# Mutations in a minibinder against a Chryseobacterium 2'-5' RNA ligase family protein

The starting design was a 63-residue helical minibinder, modelled against a 2'-5' RNA ligase family protein from Chryseobacterium.

Target: MNHVNHYSIVILPPDEVNEKVDELKRKLFTESGKEYSSRKSIAHITVQEFWATENKLNKIILKLIKVAREQKCFPAEFDKVICSEQTAFFSPNANSKNDLEKFIKRLRSEVKGHITSNAHISIGRKLSPQQIEISRNIFSNETLNFECNRIALRKLNDTIKQFEVVQIFPFLGKELAEKQLTLW

Starting design: VSFTPEEKRRGEVLLRAYIRKKVKMSEEDEEELVAAMLGDPRALSMWLSFLAAHGDGDDPPDQ

The binder's second and third helices lay against target strand residues Val4, His6 and Trp51, while its first helix and the following loop met the target's Lys112–His114 loop. All structures and binding outcomes here were computed, and none was measured. Each mutant was compared with the reference, the best design up to that point.

## Lys24 to Tyr and Met37 to Tyr

This mutant was predicted to bind far worse and had no reliable pose. Binder loop residue Lys24 had only grazed the target, but Met37, in helix 2, had packed against target Val4 and Trp51, where a rigid ring may fit poorly.

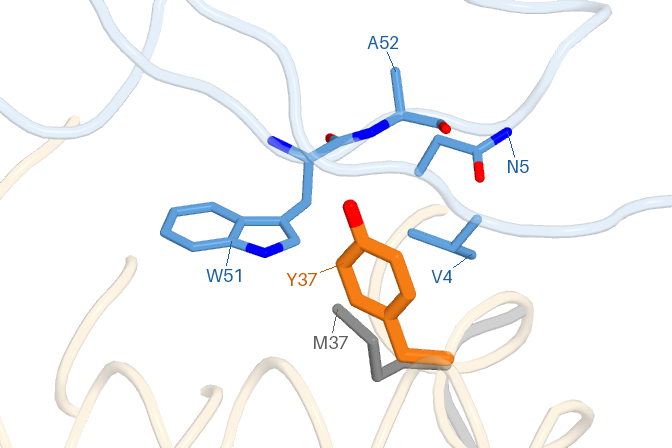
Met37 to Tyr on the earlier pose near target Val4 and Trp51, with the old side chain gray, the new orange and target residues blue. Only one of the repeated predictions is pictured each time, with dashes for its possible hydrogen bonds; the discussion ignores those that don't recur across predictions.

## Phe50 to Ile, Asp59 to Asn and Pro60 to Gly

Predicted affinity fell sharply, leaving the placement uncertain. The tail positions had been marginal, whereas Phe50, in helix 3, had met target His6, Trp51 and His114. Isoleucine probably covered those rings less well.

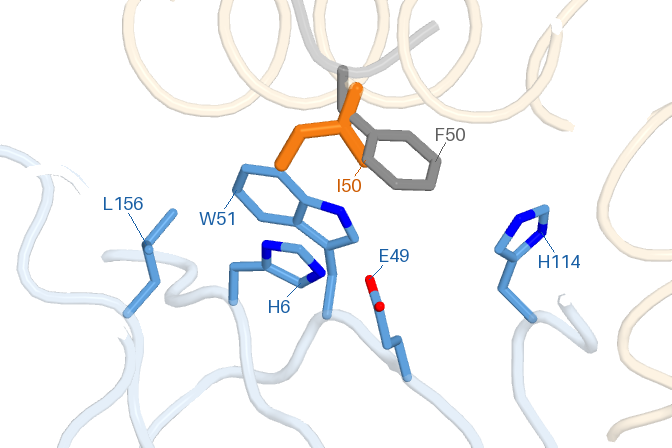
Phe50 to Ile near target His6, Trp51 and His114.

## Val23 to Ile and Asp29 to Glu

The predicted effect was strongly negative, with no dependable pose. Val23 had rested on target Lys112 and Gly113, and Asp29 had paired with target Lys56. Both mutations preserved chemistry but added length, suggesting a tight fit at one site or both.

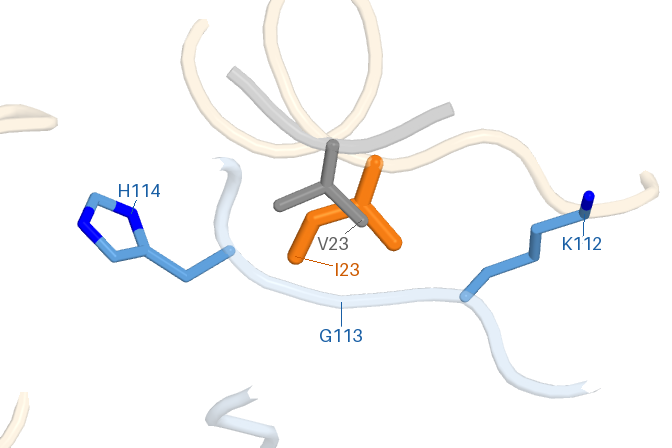
Val23 to Ile beside target Lys112, Gly113 and His114.

## Met37 to Trp and Gln63 to Glu

The mutant ranked far worse and could not be placed reliably. Terminal Gln63 had scarcely reached the target, so suspicion again fell on an aromatic ring replacing flexible Met37.

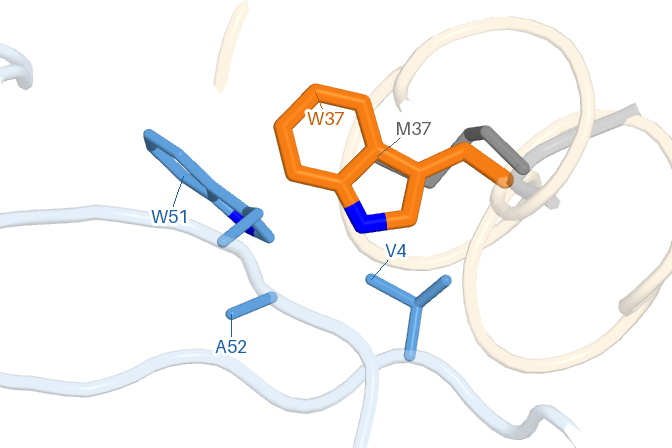
Met37 to Trp on the earlier pose, near target Val4 and Trp51.

## Met25 to Glu, Arg42 to His and Pro61 to Lys

The modelled interaction became much weaker, with no settled pose. Met25 and Pro61 had made little contact, but Arg42, in helix 3, had hydrogen-bonded to the backbone of target Val4, perhaps beyond histidine's reach.

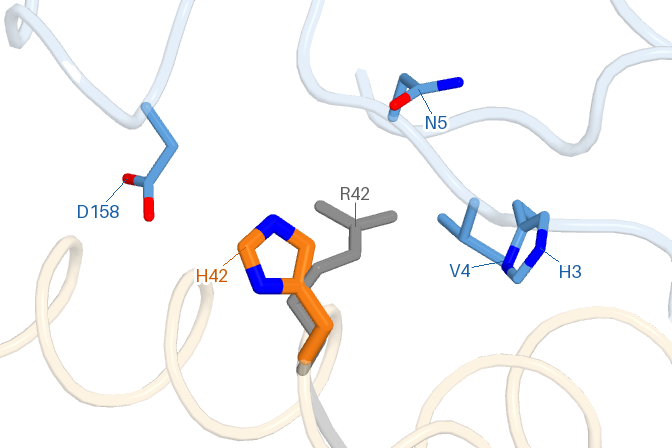
Arg42 to His near target Val4 and Asp158.

## Arg42 to Glu, Asp59 to Glu and Gln63 to Asp

Predicted binding was far worse, and the pose was unresolved. The tail mutations affected glancing contacts, while glutamate at 42 could not donate arginine's hydrogen bond and may have repelled target Asp158.

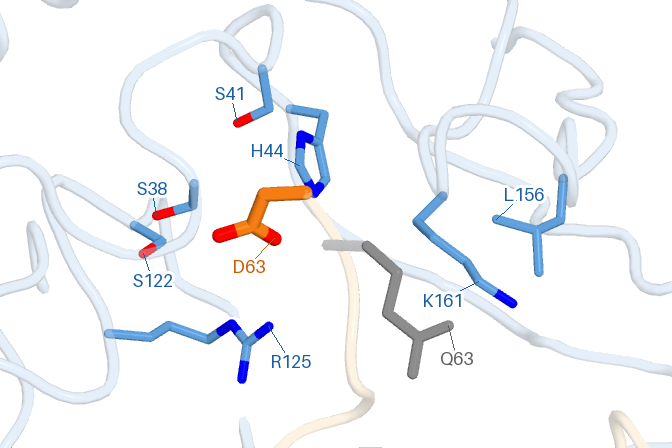
Gln63 to Asp on the earlier pose, near target Arg125 and Lys161.

## Asp40 to Ser, Ala43 to Gly and Met46 to Arg

This mutant ranked worse and lacked a trustworthy pose. Asp40 had hydrogen-bonded to target His3 and the Val4 backbone, while Ala43 and Met46 had packed on target Val4 and Asp158, respectively. Any of these could have mattered.

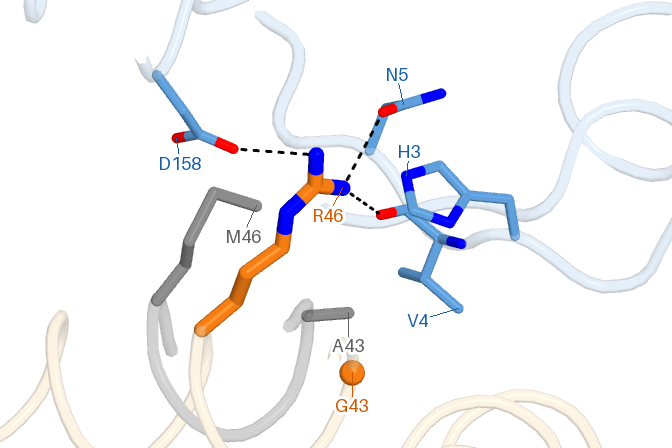
Met46 to Arg and Ala43 to Gly near target Val4 and Asp158.

## Trp47 to Phe and Gln63 to Asp

Predicted affinity rose substantially, and both mutations entered the reference. In helix 3, Phe47 retained tryptophan's packing on target Trp51, and binder Glu32 gained a salt bridge to target Lys56. Asp63 only brushed target Ile82. The smaller ring may have seated the helices better, though neither mutation was tested alone.

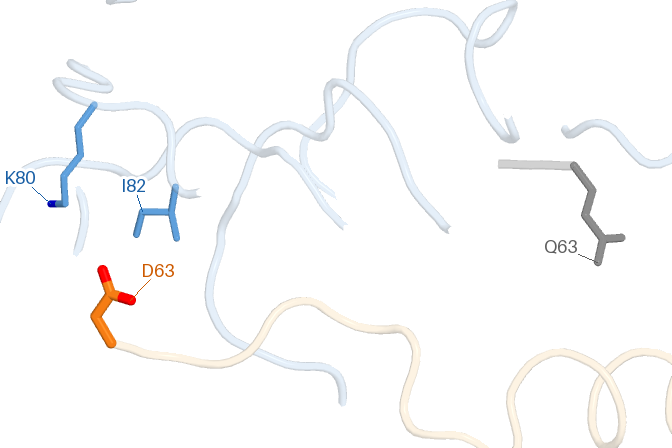
Gln63 to Asp near target Lys80 and Ile82, with the old binder on the new pose.

## Ala36 to Ser, Ala43 to Trp and Asp59 to Gln

The predicted effect was strongly negative, and no clear pose emerged. Ala36 had skirted target Val4, Ala43 had packed against it, and Asp59 had touched target Thr116. Tryptophan plausibly overfilled the space at 43.

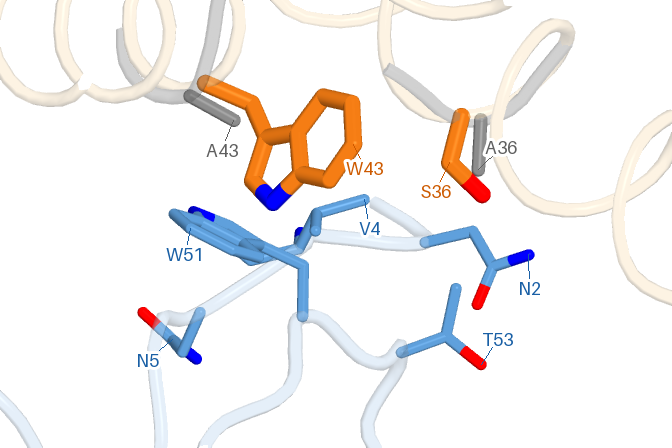
Ala43 to Trp and Ala36 to Ser on the earlier pose, around target Val4.

## Glu32 to Tyr and Asp40 to Val

The mutant ranked far worse and bound elsewhere in the model. Glu32's salt bridge and Asp40's hydrogen bonds disappeared, with Tyr32 now around target Phe169 and Val40 on target Ile168. The carboxylates may have helped specify the original site.

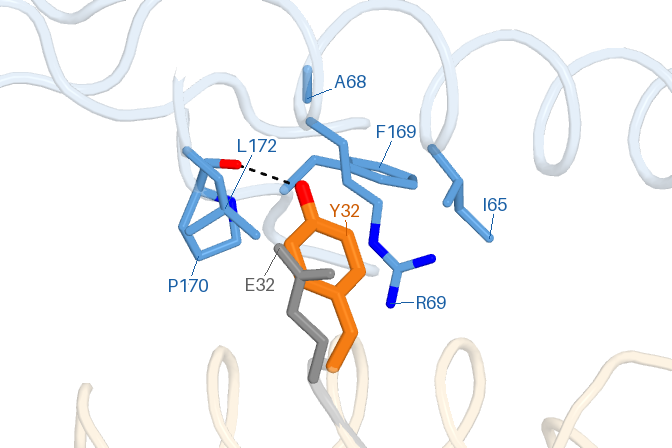
Glu32 to Tyr near target Ile65, Arg69 and Phe169, with the old binder on the new pose.

## Tyr18 to Phe, Phe50 to Trp and Pro60 to Ser

The modelled interaction grew stronger, and this mutant, with its shifted pose, became the reference. Phe18, in helix 1, kept its packing on target Trp51 and His114 but lost the hydrogen bond to the latter. Ser60 gave up proline's contacts with target Phe89 and His120. Trp50 retained phenylalanine's partners, and its broader ring possibly outweighed those losses.

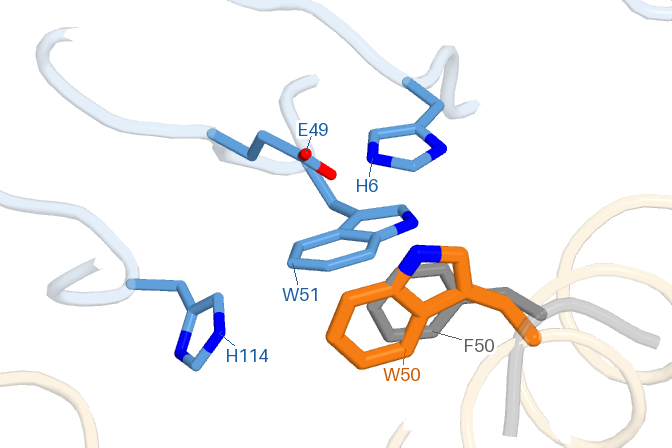
Phe50 to Trp among target His6, Trp51 and His114.

## Lys24 to Asn and Ala36 to Phe

Predicted affinity dropped steeply, with no credible pose. Lys24 had lacked a stable contact, but Ala36 had lain close to target Asn2, Val4 and Thr53, where phenylalanine probably lacked room.

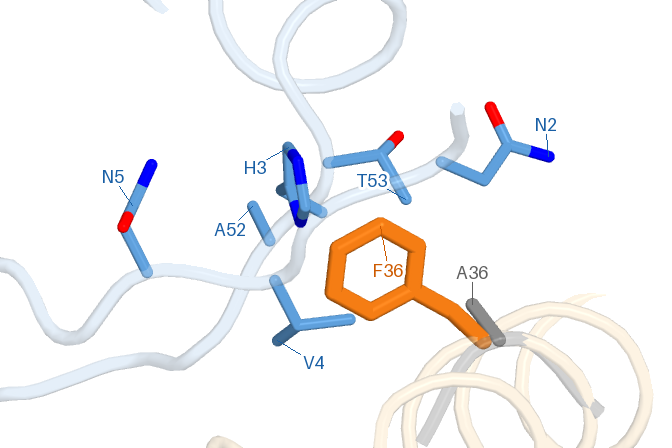
Ala36 to Phe on the earlier pose, near target Asn2, Val4 and Thr53.

## Ala36 to Pro, Arg42 to Pro and Asp62 to His

This mutant was predicted to bind far worse, its position undetermined. Asp62 had only skimmed target His120. The prolines may have distorted helices 2 and 3, and one removed Arg42, by then salt-bridged to target Asp158.

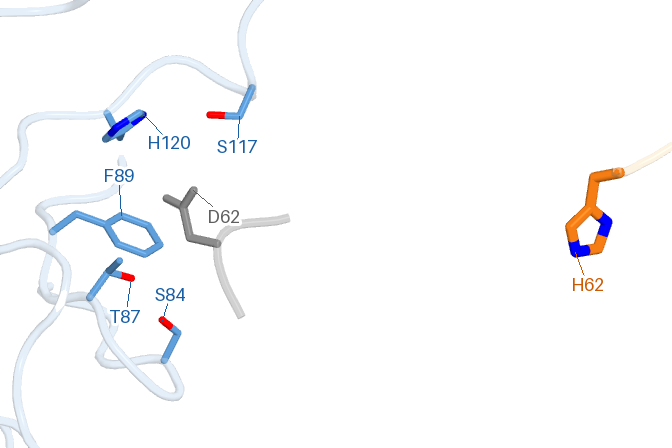
Asp62 to His on the earlier pose, near target Phe89 and His120.

## Lys24 to Ile, Asp62 to Lys and Asp63 to His

The predicted effect was negative. Ile24 gained a faint contact near target Lys112, Lys62 lost one with target His120, and His63 grazed target Asn118. These small differences did not explain the decline.

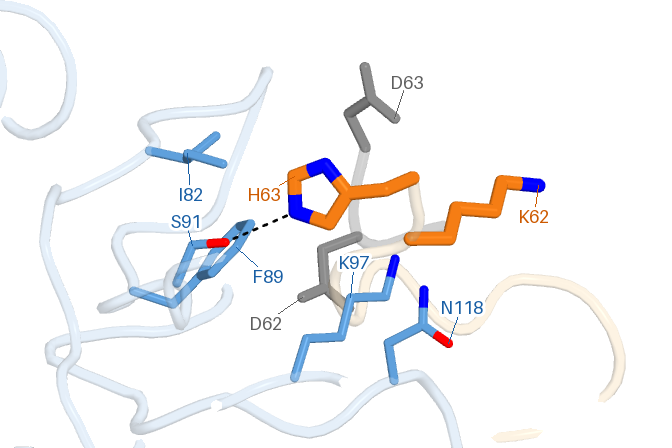
Asp63 to His and Asp62 to Lys near target Phe89 and Asn118, with the old binder on the new pose.

## Val23 to Leu, Ala36 to Glu and His54 to Phe

The mutant ranked far worse despite new contacts. Leu23 exchanged target Lys112 for Trp51, Phe54 reached target Lys126, and Glu36 paired with target Lys56. However, binder Asp29 and Arg42 lost their salt bridges, suggesting that added bulk disturbed the fit.

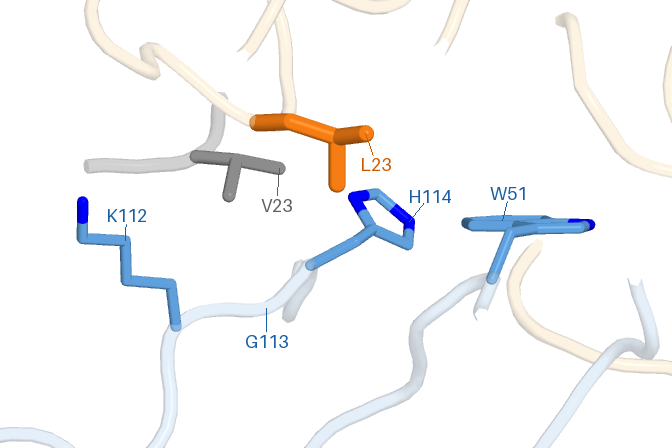
Val23 to Leu near target Trp51, Lys112 and His114.

## Ala53 to Glu, Gly55 to Pro and Asp59 to Glu

Predicted affinity rose, and all three mutations were carried forward. Positions 53 and 55 still made no lasting contact, but the longer Glu59 formed a salt bridge with target Arg125. As the pose shifted, binder Asp58 engaged target Ile115 and Thr116, and Met46 gained target Trp51. Phe18 left that ring, and Arg42 lost its salt bridge. Glu59 had also appeared in a much poorer mutant, so its benefit may depend on context.

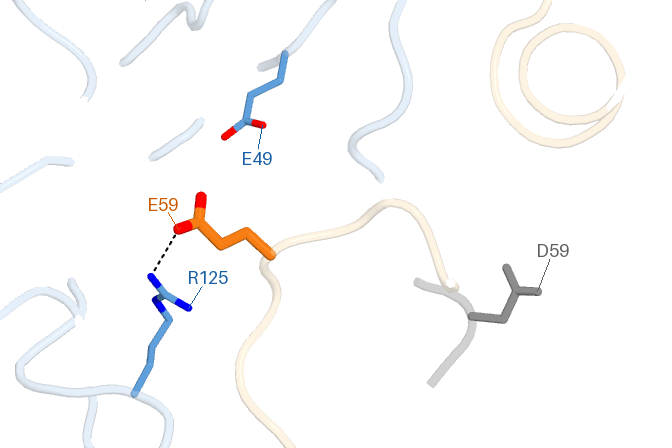
Asp59 to Glu near target Glu49 and Arg125, with the old binder on the new pose.

## Phe18 to Leu and Met37 to Arg

The modelled interaction weakened greatly, and the binder moved. Leu18 left target His114, while Arg37 abandoned target Val4 and Trp51 for Glu54, Asn58 and Ile61. A charge probably suited the original hydrophobic patch poorly.

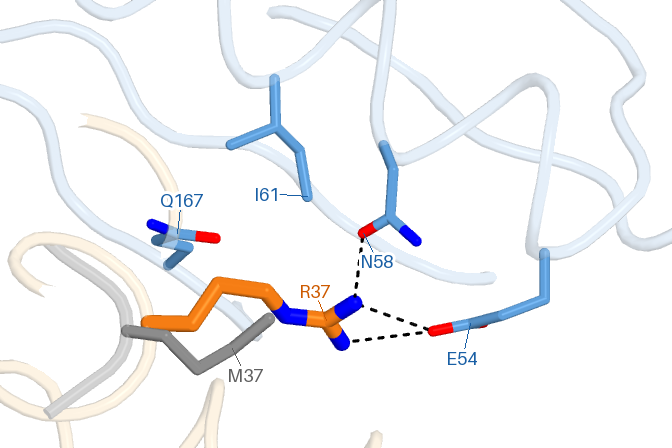
Met37 to Arg near target Glu54, Asn58 and Ile61, with the old binder on the new pose.

## Asp58 to Met and Ser60 to Thr

The ranking was essentially unchanged, and the reference stood. Met58 lost aspartate's hydrogen bonds to target Thr116 and Ser117, Thr60 left target Ser117, and binder Lys22 and Gly57 released target His114. These contacts therefore appeared dispensable.

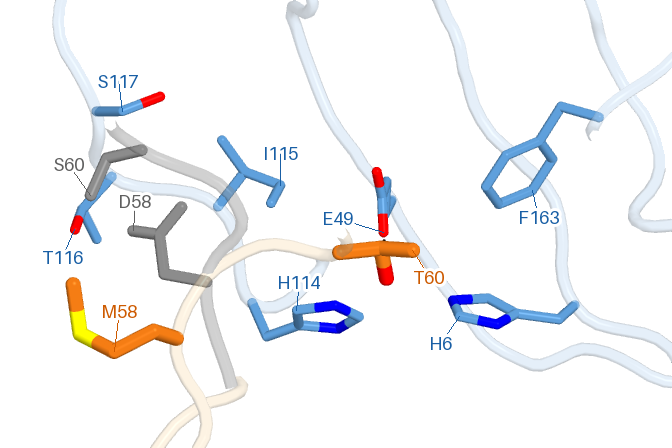
Asp58 to Met and Ser60 to Thr near target His114, Thr116 and Ser117.

## The final design and the target's preferences

The best design was the mutant that introduced Glu53, Pro55 and Glu59, also retaining Phe18, Phe47, Trp50, Ser60 and Asp63. It ranked far better than the start, with a confidently predicted interface.

Final design: VSFTPEEKRRGEVLLRAFIRKKVKMSEEDEEELVAAMLGDPRALSMFLSWLAEHPDGDESPDD

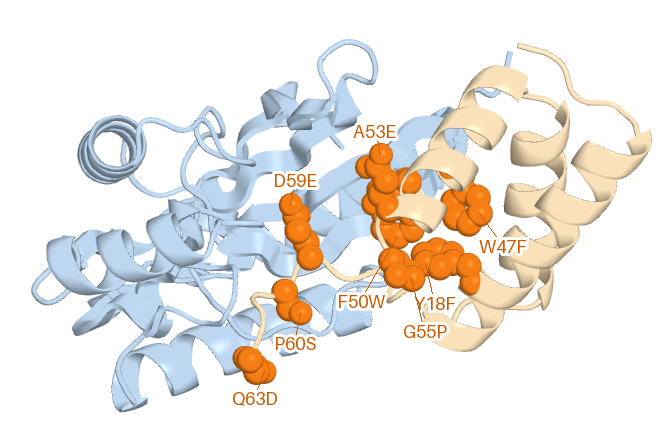
The final complex, with the target pale blue, the binder pale orange and mutated side chains as orange spheres.

The predictions favored a hydrophobic core around target Val4 and Trp51, supplied by binder Leu33, Met37, Met46 and Phe47, with aromatic Phe18 and Trp50 against target His114. Small side chains suited binder positions 23, 36 and 43. At the edges, they favored binder Asp29 facing target Lys56, Asp40 at the target Val4 backbone, and Glu59 reaching target Arg125.

Poorer predictions accompanied aromatic or charged residues at 37, loss of the ring at 18 or 50, added bulk at the small positions, and replacement of Asp40 or Arg42. Because mutations always came in groups, these individual preferences remain inferences.